# Mutating a nanobody against an archaeal Lrp/AsnC domain

The target is an Lrp/AsnC ligand binding domain-containing protein from a Candidatus Bathyarchaeota archaeon, and the sequence shown may be one domain of it. The binding site spans a helix, a strand and neighboring loops.

Target sequence: MQISVYILVEVERGEPWQVASEISRIEGVKTAHAVTGQYDIIVYAELDSLETLKDVIKRIHAIEGVQHTQTAVCLP

Starting nanobody (VHH): EVQLVESGGGVVQPGGSLRLSCAASGFTDSDIKMYWYRQAAGIERELIASISHTGWALYVDSVKGRFTISRDNSENTMYLQMNSLRAEDTGLYYCAALELSSLEDIITNLPKYWGQGTLVTVSS

Co-folded model of the target and the binder:
Amino acid sequence: MQISVYILVEVERGEPWQVASEISRIEGVKTAHAVTGQYDIIVYAELDSLETLKDVIKRIHAIEGVQHTQTAVCLP
Amino acid sequence: EVQLVESGGGVVQPGGSLRLSCAASGFTDSDIKMYWYRQAAGIERELIASISHTGWALYVDSVKGRFTISRDNSENTMYLQMNSLRAEDTGLYYCAALELSSLEDIITNLPKYWGQGTLVTVSS
């Protein structure tokens, strides 16, 4: 069962490009774009399970500069 | 039962130092992100520093260079070393935690667990 999620990421320094690049290398992440607005990066991922979502979020928070994330799970 | 207990607050003169501690217990997983917040009288609680489960520290501009957050995973304890204290640092300091293994916590990204706070007063 595949789930699709958007992950909104806030970074401390306003230097989102390196963080976005690191996020884009995580298994299941399809895109990670630096954006304008309240959040600094929008991530789209297609994941095998909610357990995989936990792993992705944990890896995002391990990246230097990541302050907050908010996840929207796509409804069918 | 998860508990966060702060200690180390007190009265100090401007330019002084304090070290706050937050003892965490009851977590079944070490993948927690920990935070220090402070609340001055009449003001909303504000985030001042955080430390990821892997040790990366983040600070708000008003405390950068003066405060240092750290953690000791073997004792499940977080610290805040506060140097060059100013009158505006007076407030109630809270420890907070977010479990990265909890689906609810990671979706909302709001710390679920909070301590009762430790008071820091900077005055002559």

Every structure and binding outcome here is a prediction, with no experimental measurement behind it. Numbering runs sequentially along each chain rather than by an antibody scheme. Target residues are labeled as such, and all others belong to the binder.

All three binding loops engage at the start. In CDR1, Asp31 forms a salt bridge with target Lys58. CDR2 covers the end of the helix and the following loop, while CDR3 lies against the helix and strand. Each design is made from the best one so far, the incumbent, and compared with it.

## Design 1

The pair p.Tyr35Phe + p.Leu100Ile is predicted to impair binding. Tyr35 in CDR1 has no steady target contact, while Leu100 in CDR3 rests against target His61. The mutations remove a hydroxyl and move a side-chain branch closer to the backbone. The variant cannot be placed reliably on the target, and either change could be responsible.

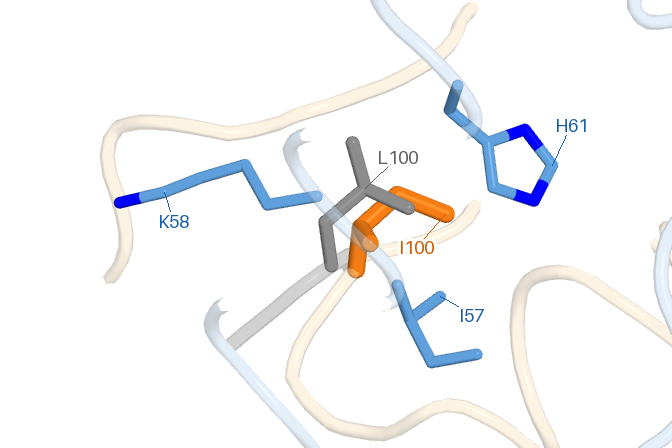
The p.Leu100Ile mutation is laid onto the incumbent's pose near target Ile57, Lys58 and His61, with the old side chain gray, the new one orange and target residues blue. The close-ups each come from a single predicted structure, whose polar contacts are dashed; the text follows the consensus of the predictions, so the two can differ.

## Design 2

With p.Ser101Arg, the nanobody underperforms in silico. Ser101 in CDR3 hydrogen-bonds through its backbone to target Lys54. A long, positive arginine may be unwelcome beside that lysine, though the modelled complex is too uncertain to confirm this.

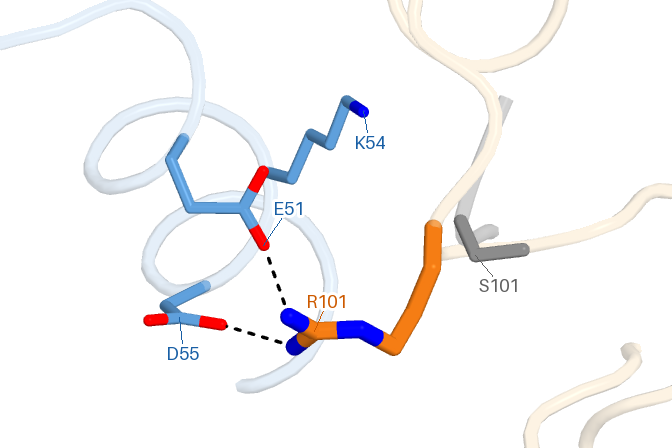
The p.Ser101Arg mutation is shown with target Glu51, Lys54 and Asp55.

## Design 3

The calculation disfavors p.Leu100Gln. A polar amide replaces the hydrocarbon that lies against target His61, and no dependable binding geometry emerges. The position probably prefers leucine's shape and nonpolar surface. The starting design remains the incumbent.

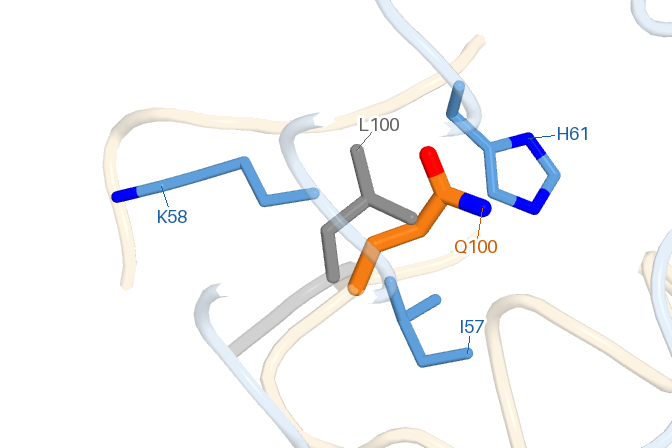
The p.Leu100Gln mutation is overlaid on the incumbent's pose beside target Ile57, Lys58 and His61.

## Design 4

Combining p.Thr54Asn + p.Tyr59Pro gives a better predicted binder. In CDR2, Thr54 only grazes target Ala62, whereas Asn54 packs against it and hydrogen-bonds to its backbone. Tyr59 brushes target Glu12, while Pro59 makes a backbone hydrogen bond to target Arg13.

Leu47 also gains contact with target Gln67. These additions apparently outweigh the loss of the His53 hydrogen bond to the backbone of target Lys58, and the approach of like charges: Asp61 toward target Glu12, and Lys64 toward target Arg13. Neither mutation can take sole credit, and both are carried forward.

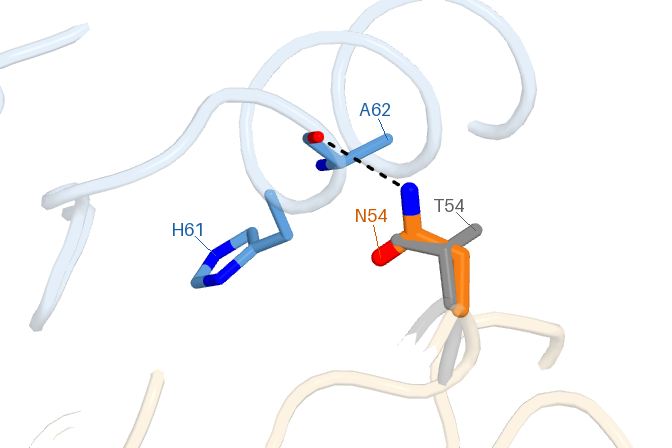
The p.Thr54Asn mutation appears beside target His61 and Ala62.

## Design 5

Predicted binding is about the same with p.Asn54Val. Valine keeps the packing against target Ala62 but cannot make the side-chain hydrogen bond, which suggests that this bond adds little. The incumbent keeps Asn54.

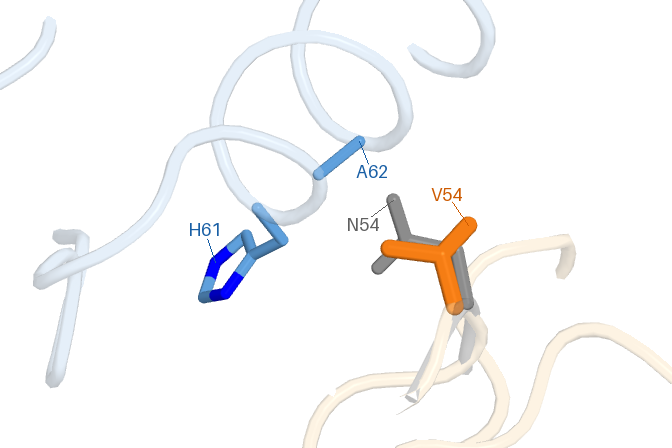
Target His61 and Ala62 are drawn with p.Asn54Val.

## Design 6

The p.Ser52Met + p.Trp56Leu design scores below the incumbent. In CDR2, Met52 packs against target His61, which serine hardly reaches. Leu56 still touches target Ala62 and Glu64, but lacks tryptophan's hydrogen bond to the backbone of target Ala62.

Although some contacts form elsewhere, His53 loses its packing against target Lys58, His61 and Ala62. The cost could come from the missing bond, from methionine crowding its neighbor, or both.

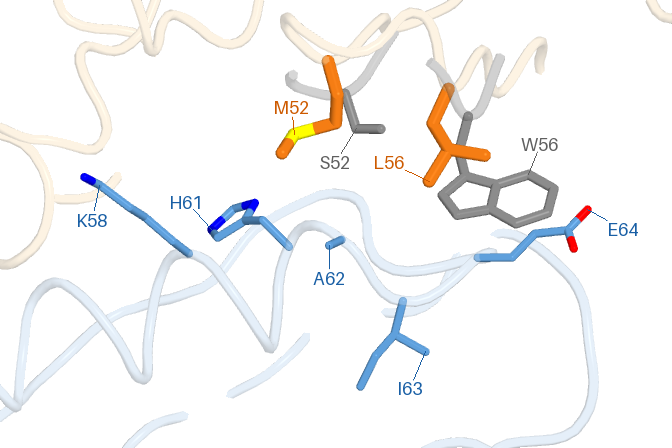
The pair p.Ser52Met + p.Trp56Leu is shown with target Lys58, His61, Ala62 and Glu64.

## Design 7

The mutation p.Leu58Tyr is predicted to improve binding. Leu58 in CDR2 lies against target Glu12, Gly65 and Gln67. Tyrosine keeps those contacts, adds target Val66, and hydrogen-bonds to the backbone of target Gly65 and Val66. A flat ring tipped with a hydroxyl seems well suited to this exposed loop backbone.

Framework Lys64 gains a salt bridge with target Glu12, while Lys33 loses its bond to target Val66, and Leu47 and Ser50 lose contacts with target Gln67. Tyr58 joins the incumbent.

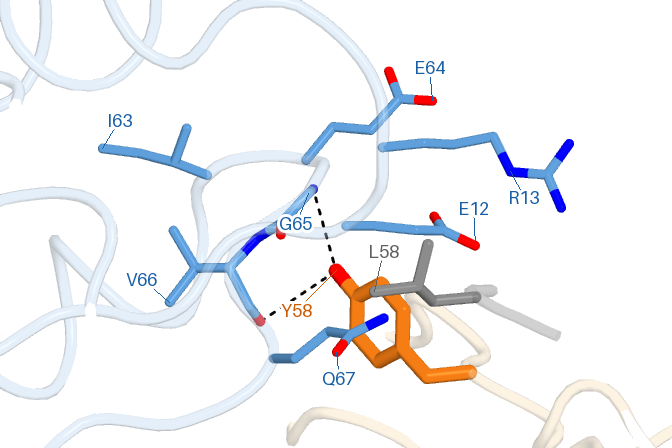
The p.Leu58Tyr mutation appears with target Glu12, Gly65, Val66 and Gln67.

## Design 8

Together, p.Ser52His + p.Tyr58Phe make a far poorer predicted binder. A bulky ring replaces the small serine near target His61, and position 58 loses its hydroxyl beside target Gly65 and Val66. Crowding and lost hydrogen bonds are both plausible, but there is no trustworthy pose to check them against.

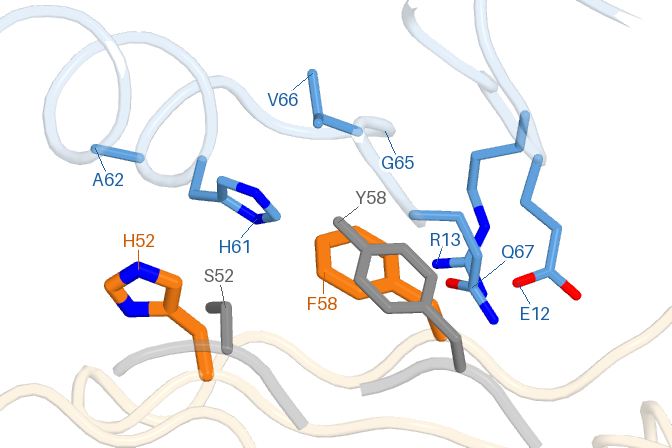
The pair p.Ser52His + p.Tyr58Phe is drawn with target His61, Ala62, Gly65 and Val66.

## Design 9

The calculation strongly disfavors p.Trp56Arg. Trp56 packs against target Ala62 and Glu64 and hydrogen-bonds to the former's backbone. Arginine might seem a natural partner for the glutamate, yet the variant finds no convincing placement. Its charge probably cannot substitute for the broad, rigid indole ring.

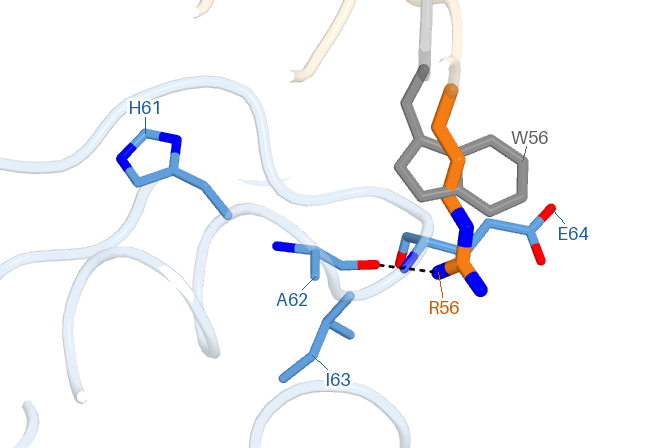
The p.Trp56Arg mutation is shown near target His61, Ala62, Ile63 and Glu64.

## Design 10

On its own, p.Tyr58Phe underperforms in silico. Phenylalanine touches the same target residues as tyrosine but loses the hydrogen bonds to the backbone of target Gly65 and Val66. Because only the hydroxyl differs, this is good evidence that those bonds matter. The larger drop in design 8 suggests that His52 carries an additional cost there.

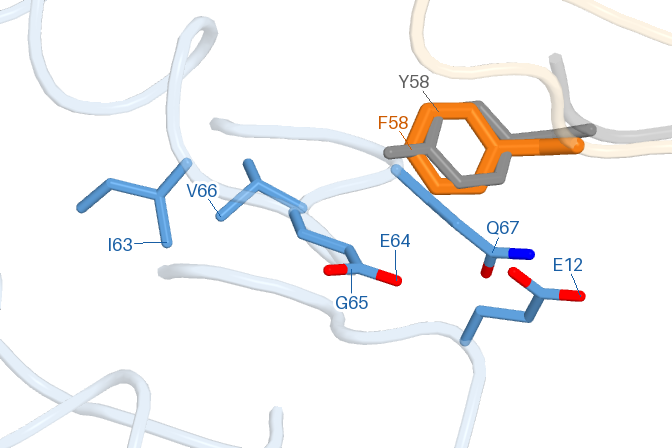
Target Glu12, Gly65, Val66 and Gln67 are drawn with p.Tyr58Phe.

## Design 11

The p.Ile107Ser design scores far below the incumbent. Ile107 in CDR3 rests against target Val73 on the strand, whereas serine only skims target Gln70 and Thr71. Serine gives up both nonpolar bulk and beta-branching, the fork next to the backbone that favors an extended chain. Either loss could matter.

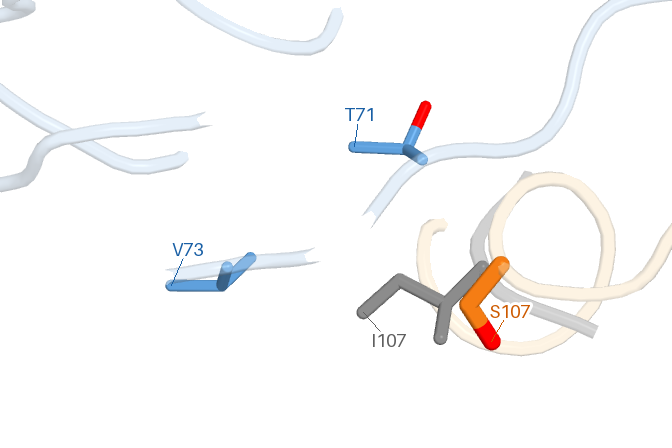
The p.Ile107Ser mutation appears beside target Thr71 and Val73.

## Design 12

Introducing p.Tyr58Ile is predicted to impair binding. Isoleucine preserves the packing but not the hydrogen bonds to target Gly65 and Val66, and the Lys64 salt bridge with target Glu12 disappears. Lys33, Leu47 and Ser50 recover the contacts lost in design 7, evidently without making up the difference.

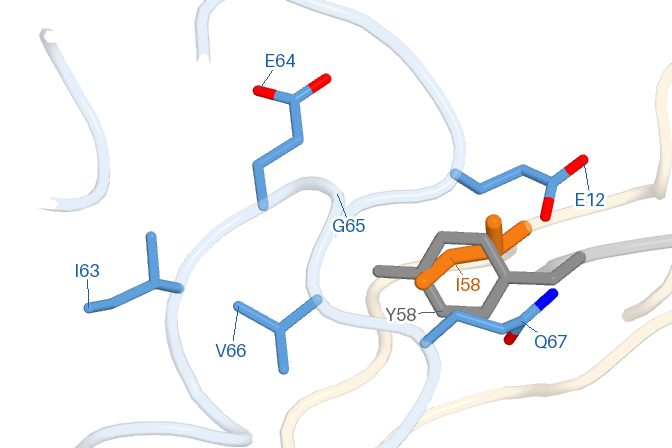
The p.Tyr58Ile mutation is shown with target Glu12, Gly65, Val66 and Gln67.

## Design 13

With p.Asn109Gly, the nanobody far outperforms the incumbent in silico. Asn109 in CDR3 packs against and hydrogen-bonds to target His68 and Thr69. Glycine makes just a backbone hydrogen bond to target His68, but the backbones of Ile106 and Ile107 now bond to target Thr71, with Ile107 pairing main chain to main chain.

Removing the side chain probably gives CDR3 the room or flexibility to settle along the strand, so a residue can help by making way for its neighbors. Gly109 is carried forward.

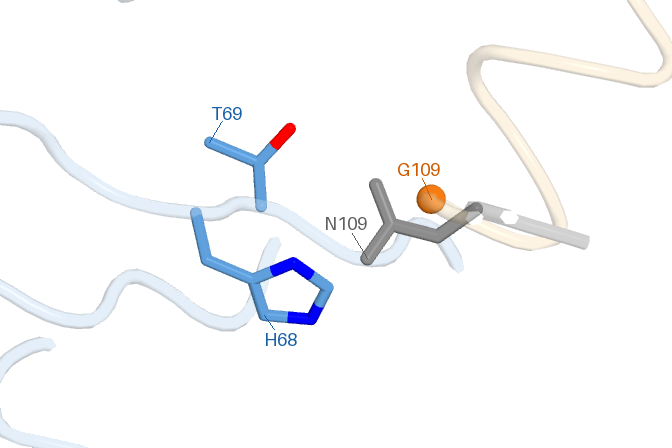
The p.Asn109Gly mutation is drawn beside target His68 and Thr69.

## Design 14

The charge reversal p.Lys33Glu scores about level with the incumbent. Lys33 in CDR1 hydrogen-bonds to the backbone of target Gln67, while glutamate instead touches and hydrogen-bonds to target His61. The exchange appears even, and Lys33 stays.

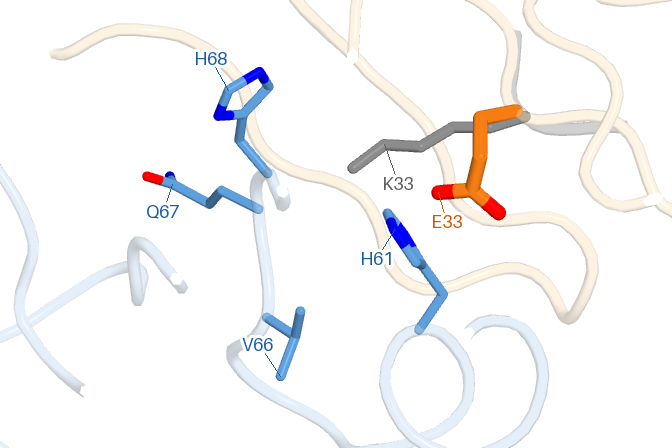
The p.Lys33Glu mutation appears with target His61, Val66, Gln67 and His68.

## Design 15

The calculation is indifferent to p.Thr108Ser. Both residues make only glancing contact with target Gln70, so threonine's extra methyl group seems to contribute little. Thr108 is retained.

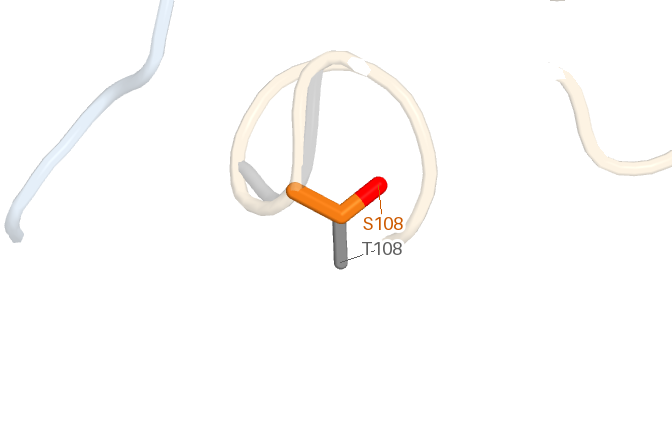
The p.Thr108Ser mutation is shown with no target residue close enough to draw.

## Design 16

The mutation p.Ile107Pro is predicted to impair binding severely. Ile107 touches target Val73 and shares a backbone hydrogen bond with target Thr71. Proline has no backbone NH and restricts the chain's shape, so it likely disrupts this pairing, although its own contacts cannot be modelled reliably.

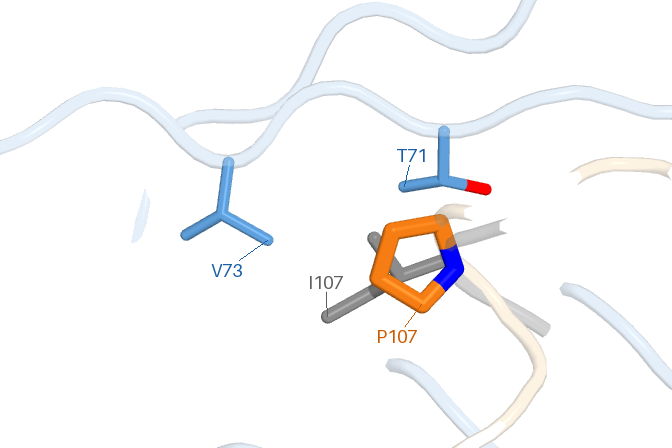
Target Thr71 and Val73 are drawn with p.Ile107Pro.

## Design 17

The p.Ile107Thr design performs about as well as the incumbent in silico. Threonine trades the contacts with target Thr71 and Val73 for a backbone hydrogen bond to target Gln70. Ile106 loses contacts with target Lys54 and Thr71, while His53 gains a bond to target Lys58 and Trp56 gains packing against target Ala62.

Contact with target Val73 thus looks replaceable. Threonine is beta-branched like isoleucine, which may explain why it is tolerated and serine is not, though the serine design lacks Gly109. Ile107 stays.

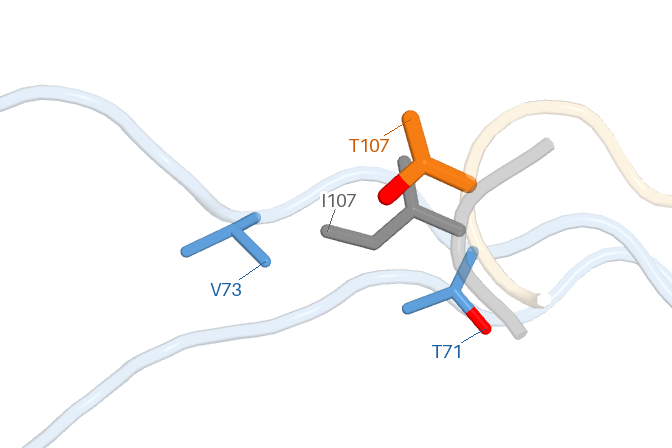
The p.Ile107Thr mutation appears near target Thr71 and Val73.

## Design 18

The pair p.Tyr58Asn + p.Ile107Ala yields a poorer predicted binder. Asn58 still hydrogen-bonds to target Gly65 and Val66, but its packing shrinks to target Gly65 alone. Ala107 keeps the backbone bond to target Thr71 without reaching target Val73.

Lys33 and Ser50 gain hydrogen bonds, while the Lys64 salt bridge is lost. Reduced packing is a plausible cause, but the two mutations' effects cannot be separated.

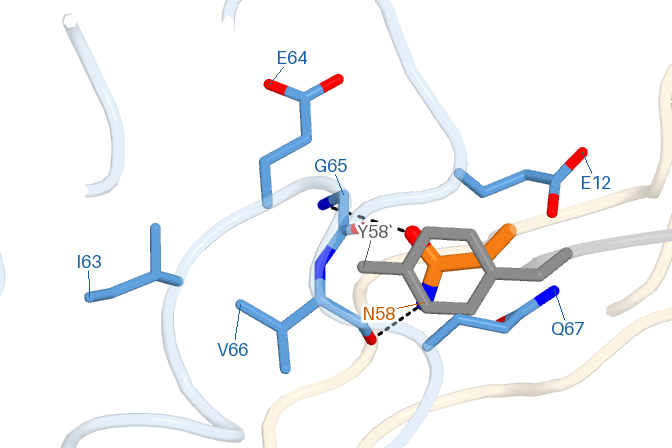
The p.Tyr58Asn mutation is shown with target Glu12, Gly65, Val66 and Gln67.

## Design 19

Repeating p.Asn54Val, now alongside Tyr58 and Gly109, leaves predicted binding essentially unchanged. Valine again packs against target Ala62 without the hydrogen bond, and His53 regains its bond to the backbone of target Lys58. The incumbent stands.

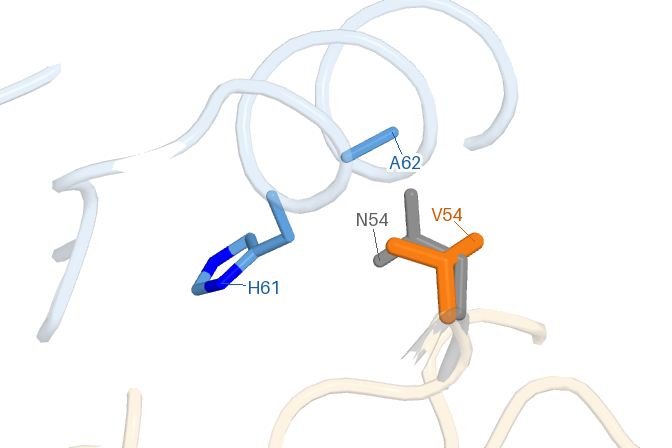
The p.Asn54Val mutation is drawn beside target His61 and Ala62.

## What this target wants from a binder

The best predicted binder is design 13, which carries p.Thr54Asn + p.Leu58Tyr + p.Tyr59Pro + p.Asn109Gly. It scores far above the start, and its interface is modelled with confidence.

Final sequence: EVQLVESGGGVVQPGGSLRLSCAASGFTDSDIKMYWYRQAAGIERELIASISHNGWAYPVDSVKGRFTISRDNSENTMYLQMNSLRAEDTGLYYCAALELSSLEDIITGLPKYWGQGTLVTVSS

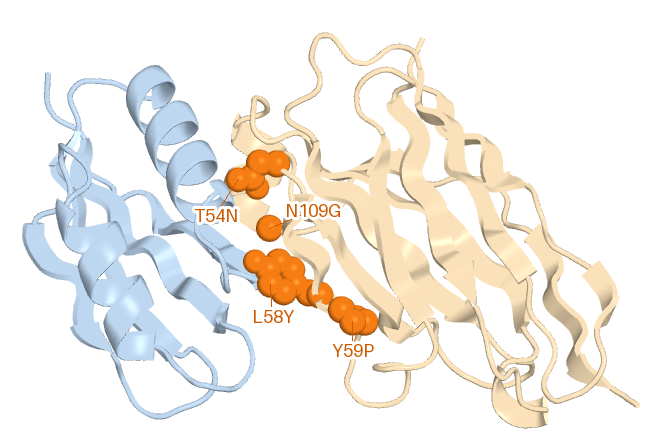
The whole final complex shows the target in pale blue and the binder in pale orange, with side chains that differ from the start as orange spheres.

The predictions favor a binder that reaches the target's backbone while keeping close packing around it. In CDR2, that means tyrosine at 58, offering both a ring and a hydroxyl to target Gly65 and Val66, and tryptophan at 56 beside target Ala62 and Glu64. In CDR3, they favor glycine at 109 and a beta-branched residue at 107, next to the target strand.

Along the helix, the modelled interface rests on nonpolar Leu100, Leu103 and Ile106, together with His53 and the Asp31 salt bridge, though only Leu100 is varied here. There is latitude for asparagine or valine at 54, lysine or glutamate at 33, and threonine or serine at 108. Pro59 is supported only as part of a pair.

The calculations argue against arginine at 56 or 101, glutamine at 100, serine or proline at 107, and purely nonpolar side chains at 58. Larger residues at 52 also look unfavorable, although they appear only alongside other mutations.